Designing a nanobody against EthD

The target is the ethyl tert-butyl ether degradation protein EthD from Sordariales.

Target sequence: MASDTLTFLYPNDSQAGYDMDYLIDKHMPMIQSRWNRSGLTSWAVTNFTPDPEGMPPVYAFAANLIWDKKESLSEALGGGDLDSIVNDMTDFNKKKPIILVGDTVGKTL

Starting nanobody, numbered sequentially: DVQLVESGGGLVQPGGSLRLSCAASGDISNILSLGWYRQAPGKQRELVATIYSSGKINYADSVKGRFTISRDNAKNTVYLQMNSLRPEDTAVYYCNAILLLPSRRIEFYWGQGTLVTVSS

Computed backbone of the complex, before any changes:
Amino acid sequence: MASDTLTFLYPNDSQAGYDMDYLIDKHMPMIQSRWNRSGLTSWAVTNFTPDPEGMPPVYAFAANLIWDKKESLSEALGGGDLDSIVNDMTDFNKKKPIILVGDTVGKTL
Amino acid sequence: DVQLVESGGGLVQPGGSLRLSCAASGDISNILSLGWYRQAPGKQRELVATIYSSGKINYADSVKGRFTISRDNAKNTVYLQMNSLRPEDTAVYYCNAILLLPSRRIEFYWGQGTLVTVSS
Repeated sequence: MASDTLTFLYPNDSQAGYDMDYLIDKHMPMIQSRWNRSGLTSWAVTNFTPDPEGMPPVYAFAANLIWDKKESLSEALGGGDLDSIVNDMTDFNKKKPIILVGDTVGKTL
Repeated sequence: DVQLVESGGGLVQPGGSLRLSCAASGDISNILSLGWYRQAPGKQRELVATIYSSGKINYADSVKGRFTISRDNAKNTVYLQMNSLRPEDTAVYYCNAILLLPSRRIEFYWGQGTLVTVSS
């Protein structure tokens, strides 16, 4: 079973403050440097905005990562960086992200 | 469901040794890593040692050369041999497993912890 995407969904609750500047400037580049060897080709972070009434979204942000080959994700997941990546954005007192493994079934180019 | 049961903690003198065990049971067919974390009073839980599905092993710098992680695949058990123990190794030690579930979700599982006290 081959997969080429990894998605992190970070919950938005009153105790889970996230530093978005750190995320973009430090955390995601660290992920890139660790998983570039296994074929990580791209990442994108989506920040979820409150609705016009100011209600917070269920998730604060998502990070999506894409590998060049389906077997390359398996190598990355077994290679020993996942726990340190999750721990860098959360501690054991915060809710952990939902982490989903997926298949690209459609894309432009 | 997954259960992790630790054993082997206790009181030991500085310079002594202990061996921790963690037996994993349940739906454990797709384990990405098995490892040990520890938490001292007032501190955050920290990685001690992890063995990954690739066979790679990672140790915290503070335990390198003193602690050895190993795994018995037939028993689904991970061990932590702790030698040359120091008072700063005093903590609750937690077994950790990272699994890829059939639902394609990655989940972290924790044992209940076993106390290691190093004191004269």

All structures and binding changes here come from computation, and none has been checked by measurement.

Step 1. Q: In the starting design, our first incumbent, binder Y52 rests on target G80 and binder I98 on target D83. Is predicted binding weaker or stronger with Y52I and I98V? A: Neither, so the incumbent stays. The binder shifts, I52 meets target E75 and G78, and V98 has no steady partner. The new packing may offset the losses.

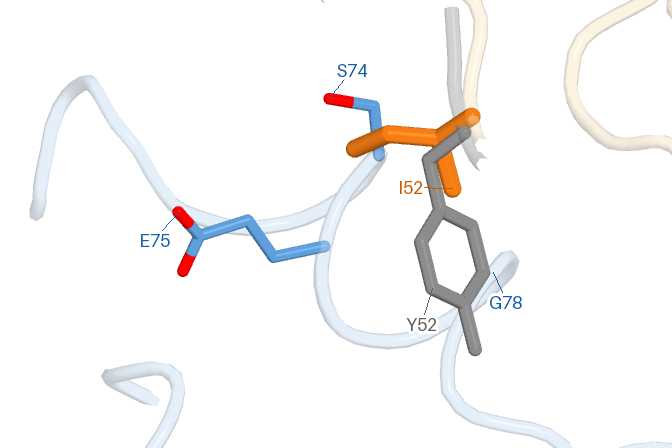
Y52I near target S74, E75 and G78, with the old binder laid onto the new pose (old side chain gray, new orange, target blue). Here and below, any dashes link polar atoms that lie close in one sampled model; the text goes by what most predictions agree on, which may be fewer bonds.

Step 2. Q: Binder S54 hydrogen-bonds to the backbone of target G78, and binder I98 touches target D83. True or false: S54H with I98R would favor binding. A: False; predicted binding is far weaker. No reliable pose emerges. Either larger side chain could crowd the target's helices.

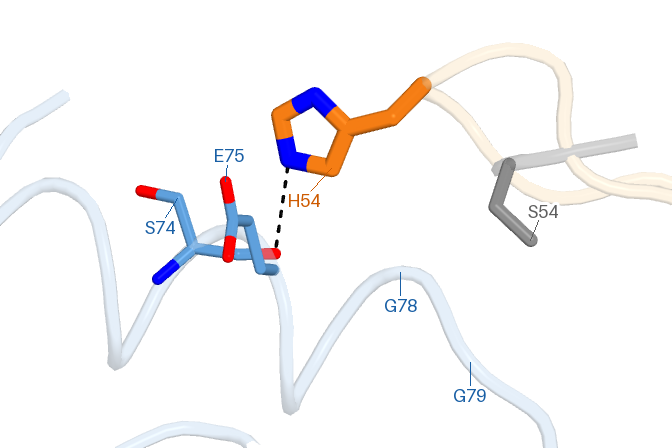
S54H with target S74, E75, G78 and G79.

Step 3. Q: Binder I106, in CDR3, nestles among target L77, L82, I99 and V101 and pairs backbones with I99. Which direction does binding move with I106V? A: Nowhere; the prediction stays about flat, and isoleucine remains. Valine packs only against target I99 but keeps the backbone hydrogen bond, so a smaller branched hydrophobic residue seems sufficient.

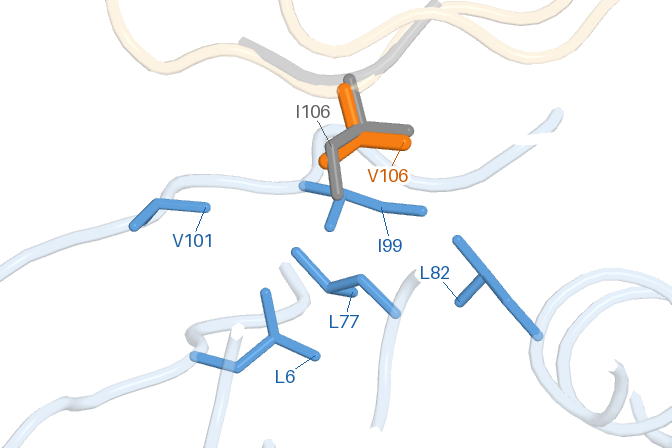
I106V among target L6, L77, L82, I99 and V101.

Step 4. Q: Binder L32, in CDR1, touches target L77, part of the hydrophobic patch around binder I106. Weaker or stronger: the binder with L32S and I106F? A: Far weaker, by prediction. The binder cannot be placed with confidence. Serine offers little nonpolar surface and phenylalanine may be too bulky, but their effects are not separated.

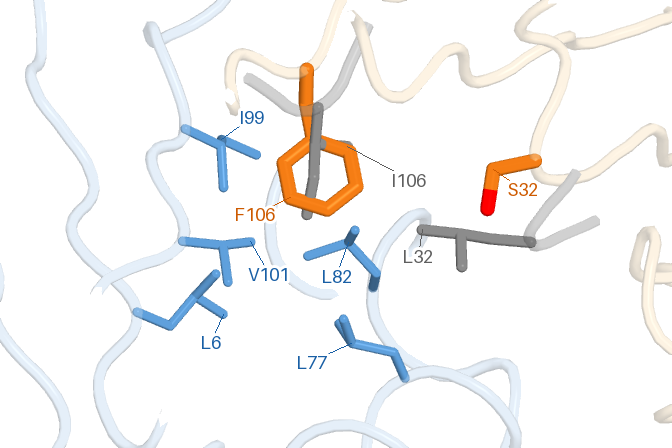
I106F and L32S with target L6, L77, L82, I99 and V101.

Step 5. Q: Binder N30 has no steady contact. Binder R104 touches target M1 and V101, hydrogen-bonds to S3 and pairs backbones with V101. True or false: N30E with R104K would favor binding. A: True as predicted, and both enter the incumbent. E30 only grazes target M1 and S74, while K104 keeps just the backbone bond. These contacts do not explain the gain.

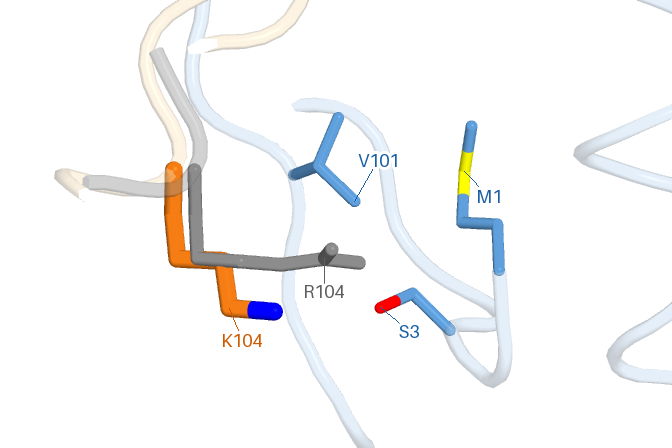
R104K beside target M1, S3 and V101.

Step 6. Q: Binder I98 rests on target D83, and binder K104 pairs backbones with target V101. Which direction does binding move with I98A and K104Q? A: Downward, in the prediction. A98 has no steady contact, while Q104 keeps the backbone bond and touches target M1. Lost bulk at 98 or lost charge at 104 could be responsible.

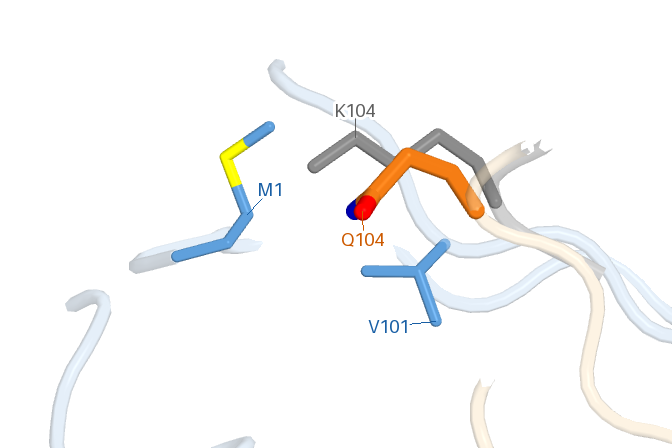
K104Q beside target M1 and V101.

Step 7. Q: Binder F108, in CDR3, lies against target D83 and V86. Weaker or stronger: the binder with F108W? A: Stronger, as computed, and the substitution joins the incumbent. Tryptophan keeps both contacts, adds target L82, K96 and I99, and hydrogen-bonds to D83, although binder I98 loses touch with that residue. The larger ring probably helps by bridging helix and strand while offering an NH donor that phenylalanine lacks.

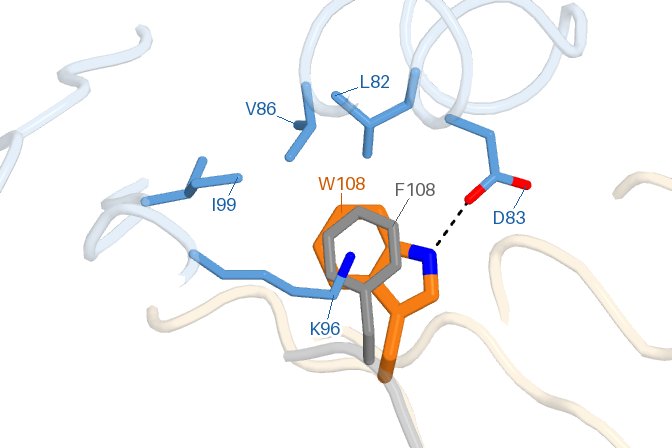
F108W against target L82, D83, V86, K96 and I99.

Step 8. Q: Binder L34, in CDR1, makes no steady target contact. True or false: L34M would favor binding. A: False; predicted binding is essentially unaffected, and leucine stays. Methionine does not engage the target either, which probably explains the indifference.

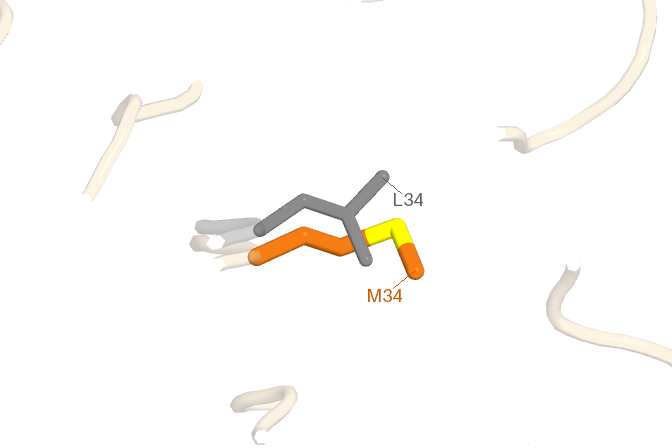
L34M, with no target residue close enough to draw.

Step 9. Q: Binder K56 brushes target G79, and binder K104 bonds to the backbone of target V101. Which direction does binding move with K56R and K104R? A: Downward, as modelled. R56 hydrogen-bonds to the backbone of target G79, and R104 regains its bond to target S3 and its packing against V101. The added contacts leave the decline unexplained. Together with step 5, this hints that lysine suits 104 better, though neither step isolates it.

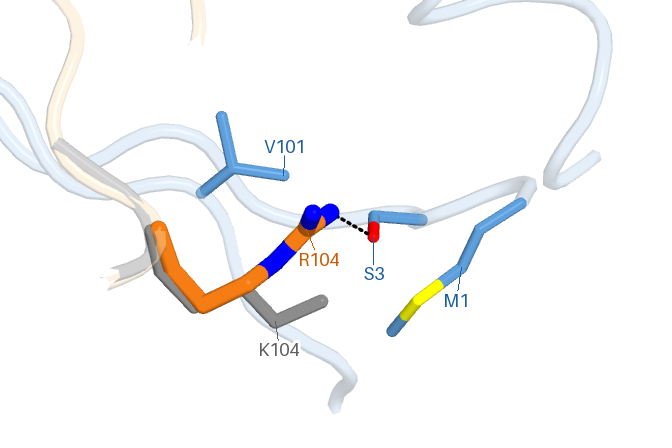
K104R beside target M1, S3 and V101.

Step 10. Q: Binder L32 touches target L77, and binder R105 lies across target I98 and L100. Weaker or stronger: the binder with L32N and R105W? A: Much weaker, by prediction. W105 keeps the same partners, but N32 hydrogen-bonds to target S74 instead. The binder shifts, and its Y52 and S54 lose their hold on target G80 and G78. A polar residue at 32 may remove an anchor, though tryptophan could also contribute.

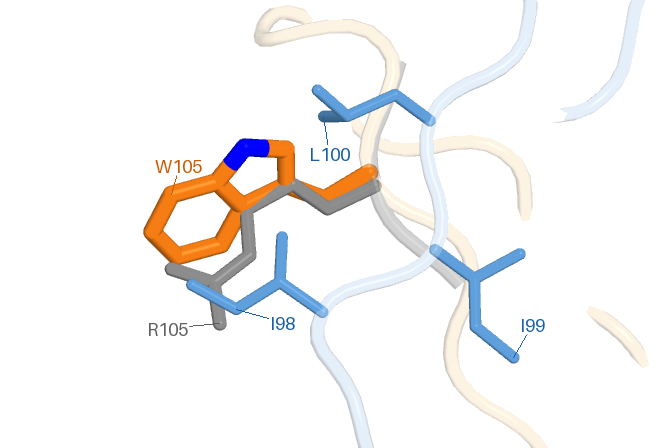
R105W over target I98, I99 and L100.

Step 11. Q: Binder W108 spans target L82, D83, V86, K96 and I99, hydrogen-bonding to D83. True or false: W108V would favor binding. A: False; it is predicted to disfavor binding. In a shifted pose, valine merely skims target V86, N87, T90 and K96. It seems too small for this site, and its side chain cannot donate a hydrogen bond.

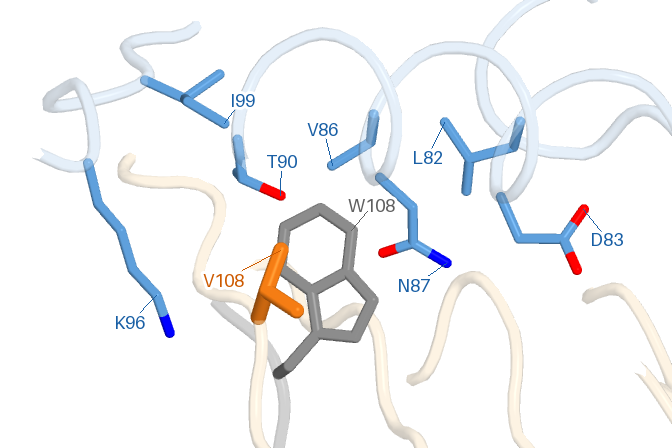
W108V with target L82, D83, V86, N87, T90, K96 and I99.

Step 12. Q: Binder Y52 touches target G80, and binder I106 sits among target L77, L82, I99 and V101. Which direction does binding move with Y52N and I106W? A: Steeply downward, as computed. No dependable pose is found. As in step 4, a ring at 106 may overfill the site, but again a second substitution clouds the cause.

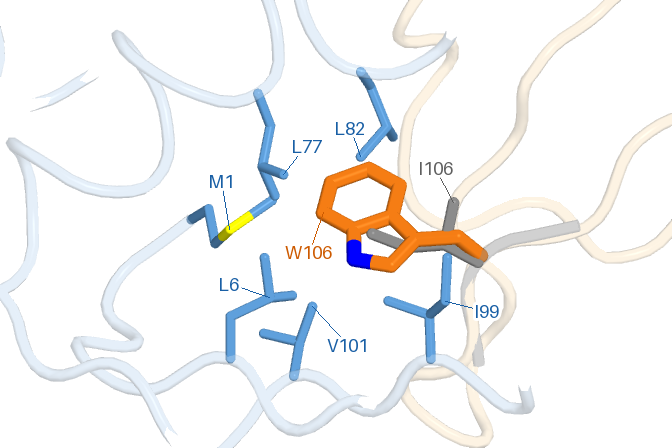
I106W, laid onto the earlier design's pose, with target M1, L6, L77, L82, I99 and V101.

Step 13. Q: Binder E30 grazes target M1 and S74, and binder Y52 rests on target G80. Weaker or stronger: the binder with E30D and Y52H? A: Neither, by prediction, so the incumbent stands. D30 has no steady partner, while H52 touches target S74 and E75 and hydrogen-bonds to S74. The shifted binder loses the bonds from its S54 to target G78, but its R45 forms a salt bridge with target D83. Gains and losses may cancel.

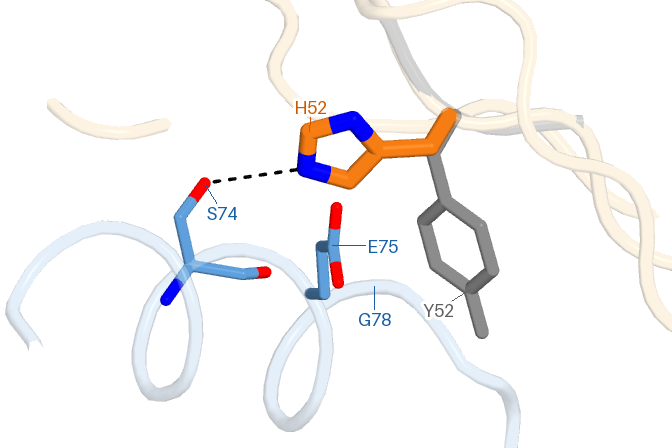
Y52H near target S74, E75 and G78, with the old binder laid onto the new pose.

Step 14. Q: Binder Y52, in CDR2, covers target G80. True or false: Y52T alone would favor binding. A: False; modelled binding weakens. Threonine meets target G78, the pose shifts, and binder S54 again loses its bonds. The salt bridge of step 13 appears too, but threonine lacks histidine's bonds to target S74, which may leave the loss uncompensated.

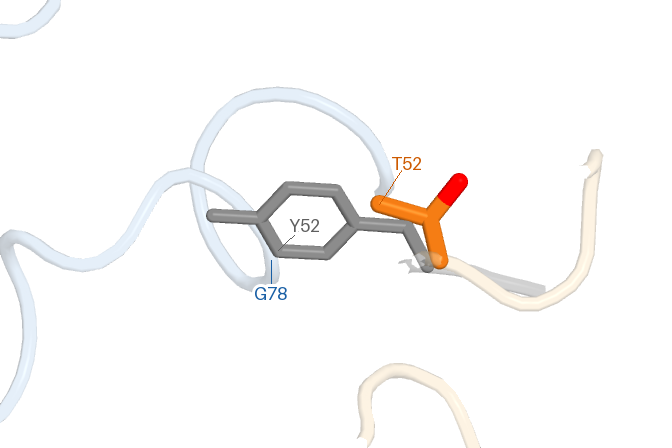
Y52T near target G78, with the old binder laid onto the new pose.

Step 15. Q: Binder Y52 rests on target G80, and binder S53 brushes target G78. Which direction does binding move with Y52L and S53G? A: Downward, in the prediction. L52 meets target E75 and G78, and G53 has no steady contact. Despite new contacts elsewhere, binder L32 leaves target L77 and binder S54 loses its bonds to target G78, which plausibly accounts for the decline.

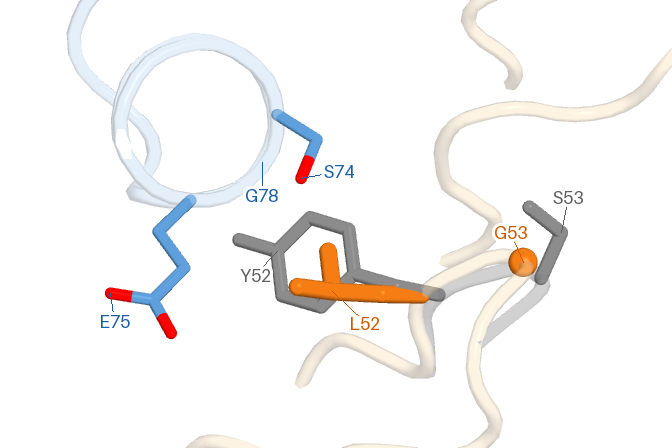
Y52L and S53G near target S74, E75 and G78, with the old binder laid onto the new pose.

Step 16. Q: Binder E30 lightly touches target M1 and S74. Weaker or stronger: the binder with E30P? A: Weaker, as computed. Proline has no steady partner, and binder W108 loses its packing against target D83. Since asparagine and aspartate also lacked contacts here, proline's constraint on the CDR1 backbone may be part of the cause.

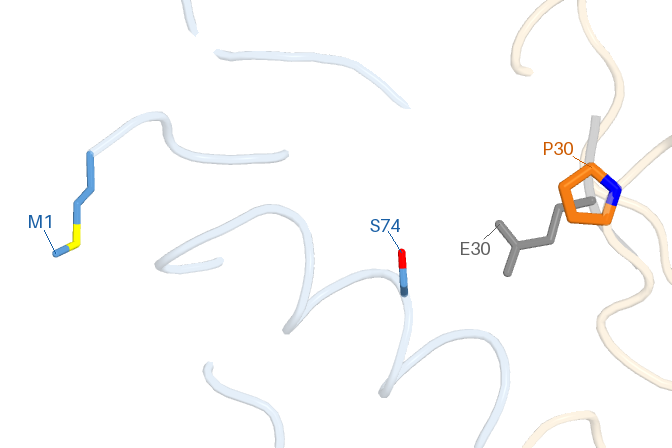
E30P near target M1 and S74.

Step 17. Q: Binder L32 leans on target L77. True or false: L32T would favor binding. A: False; binding is expected to weaken. Threonine makes no steady contact, binder S54 loses its backbone pairing with target G78, and binder I106 leaves target L82. Leucine's longer nonpolar reach probably steadies the surrounding interface.

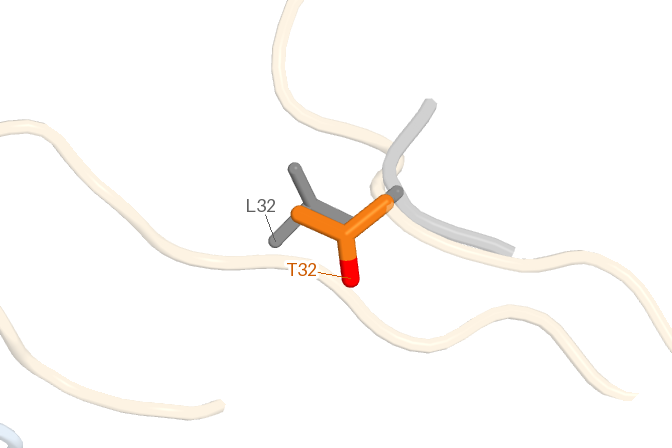
L32T, with the old binder laid onto the new pose and no target residue close enough to draw.

Step 18. Q: Binder I106 contacts target L77, L82, I99 and V101. Which direction does binding move with I106T? A: Sharply downward, by prediction. No trustworthy pose remains. Threonine is close in shape to the valine tolerated in step 3, so the likely problem is its hydroxyl, which is costly to bury among hydrophobic side chains.

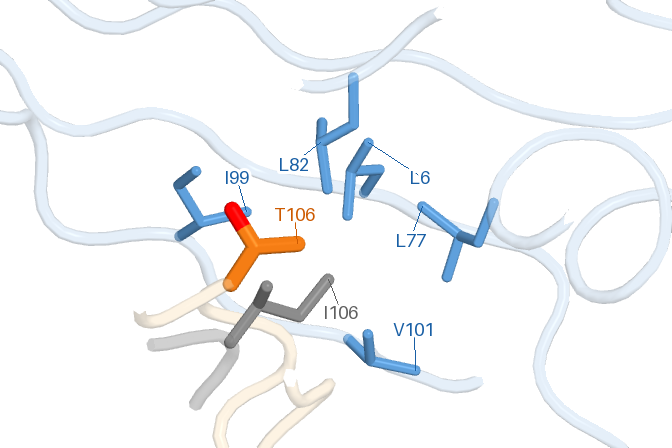
I106T, laid onto the earlier design's pose, with target L6, L77, L82, I99 and V101.

The best design carries N30E, R104K and F108W. It has a confidently modelled interface and is predicted to bind far better than the starting nanobody.

Final sequence: DVQLVESGGGLVQPGGSLRLSCAASGDISEILSLGWYRQAPGKQRELVATIYSSGKINYADSVKGRFTISRDNAKNTVYLQMNSLRPEDTAVYYCNAILLLPSKRIEWYWGQGTLVTVSS

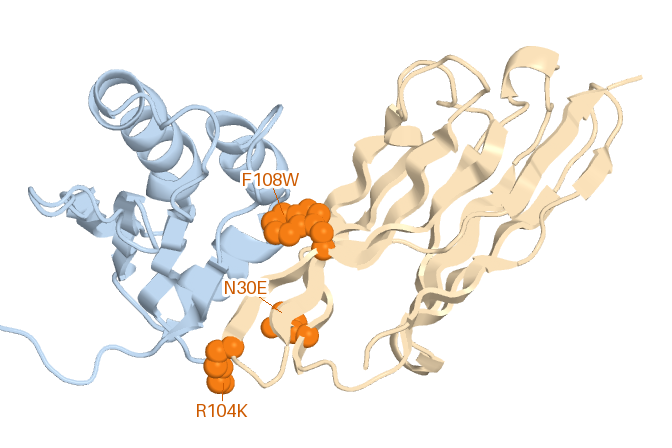
The final complex, with the target pale blue, the binder pale orange and the changed side chains as orange spheres.

Against this target, the predictions favor a CDR3 that pairs its backbone at 104 and 106 with the target strand at V101 and I99. They favor isoleucine or valine at binder 106 for the hydrophobic patch, and tryptophan at binder 108 to span helix and strand and bond to target D83. Leucine at binder 32 supports this by covering target L77. In CDR2, the best design keeps Y52 on target G80 and S54 bonded to target G78, although some other arrangements fare about as well. Binder E30 and K104 are favored as a pair.

The predictions disfavor threonine at binder 32, 52 and especially 106, a small side chain at 108, and proline at 30. Aromatic rings at 106, and added bulk at 54 and 98, also look risky, though that evidence comes only from paired substitutions.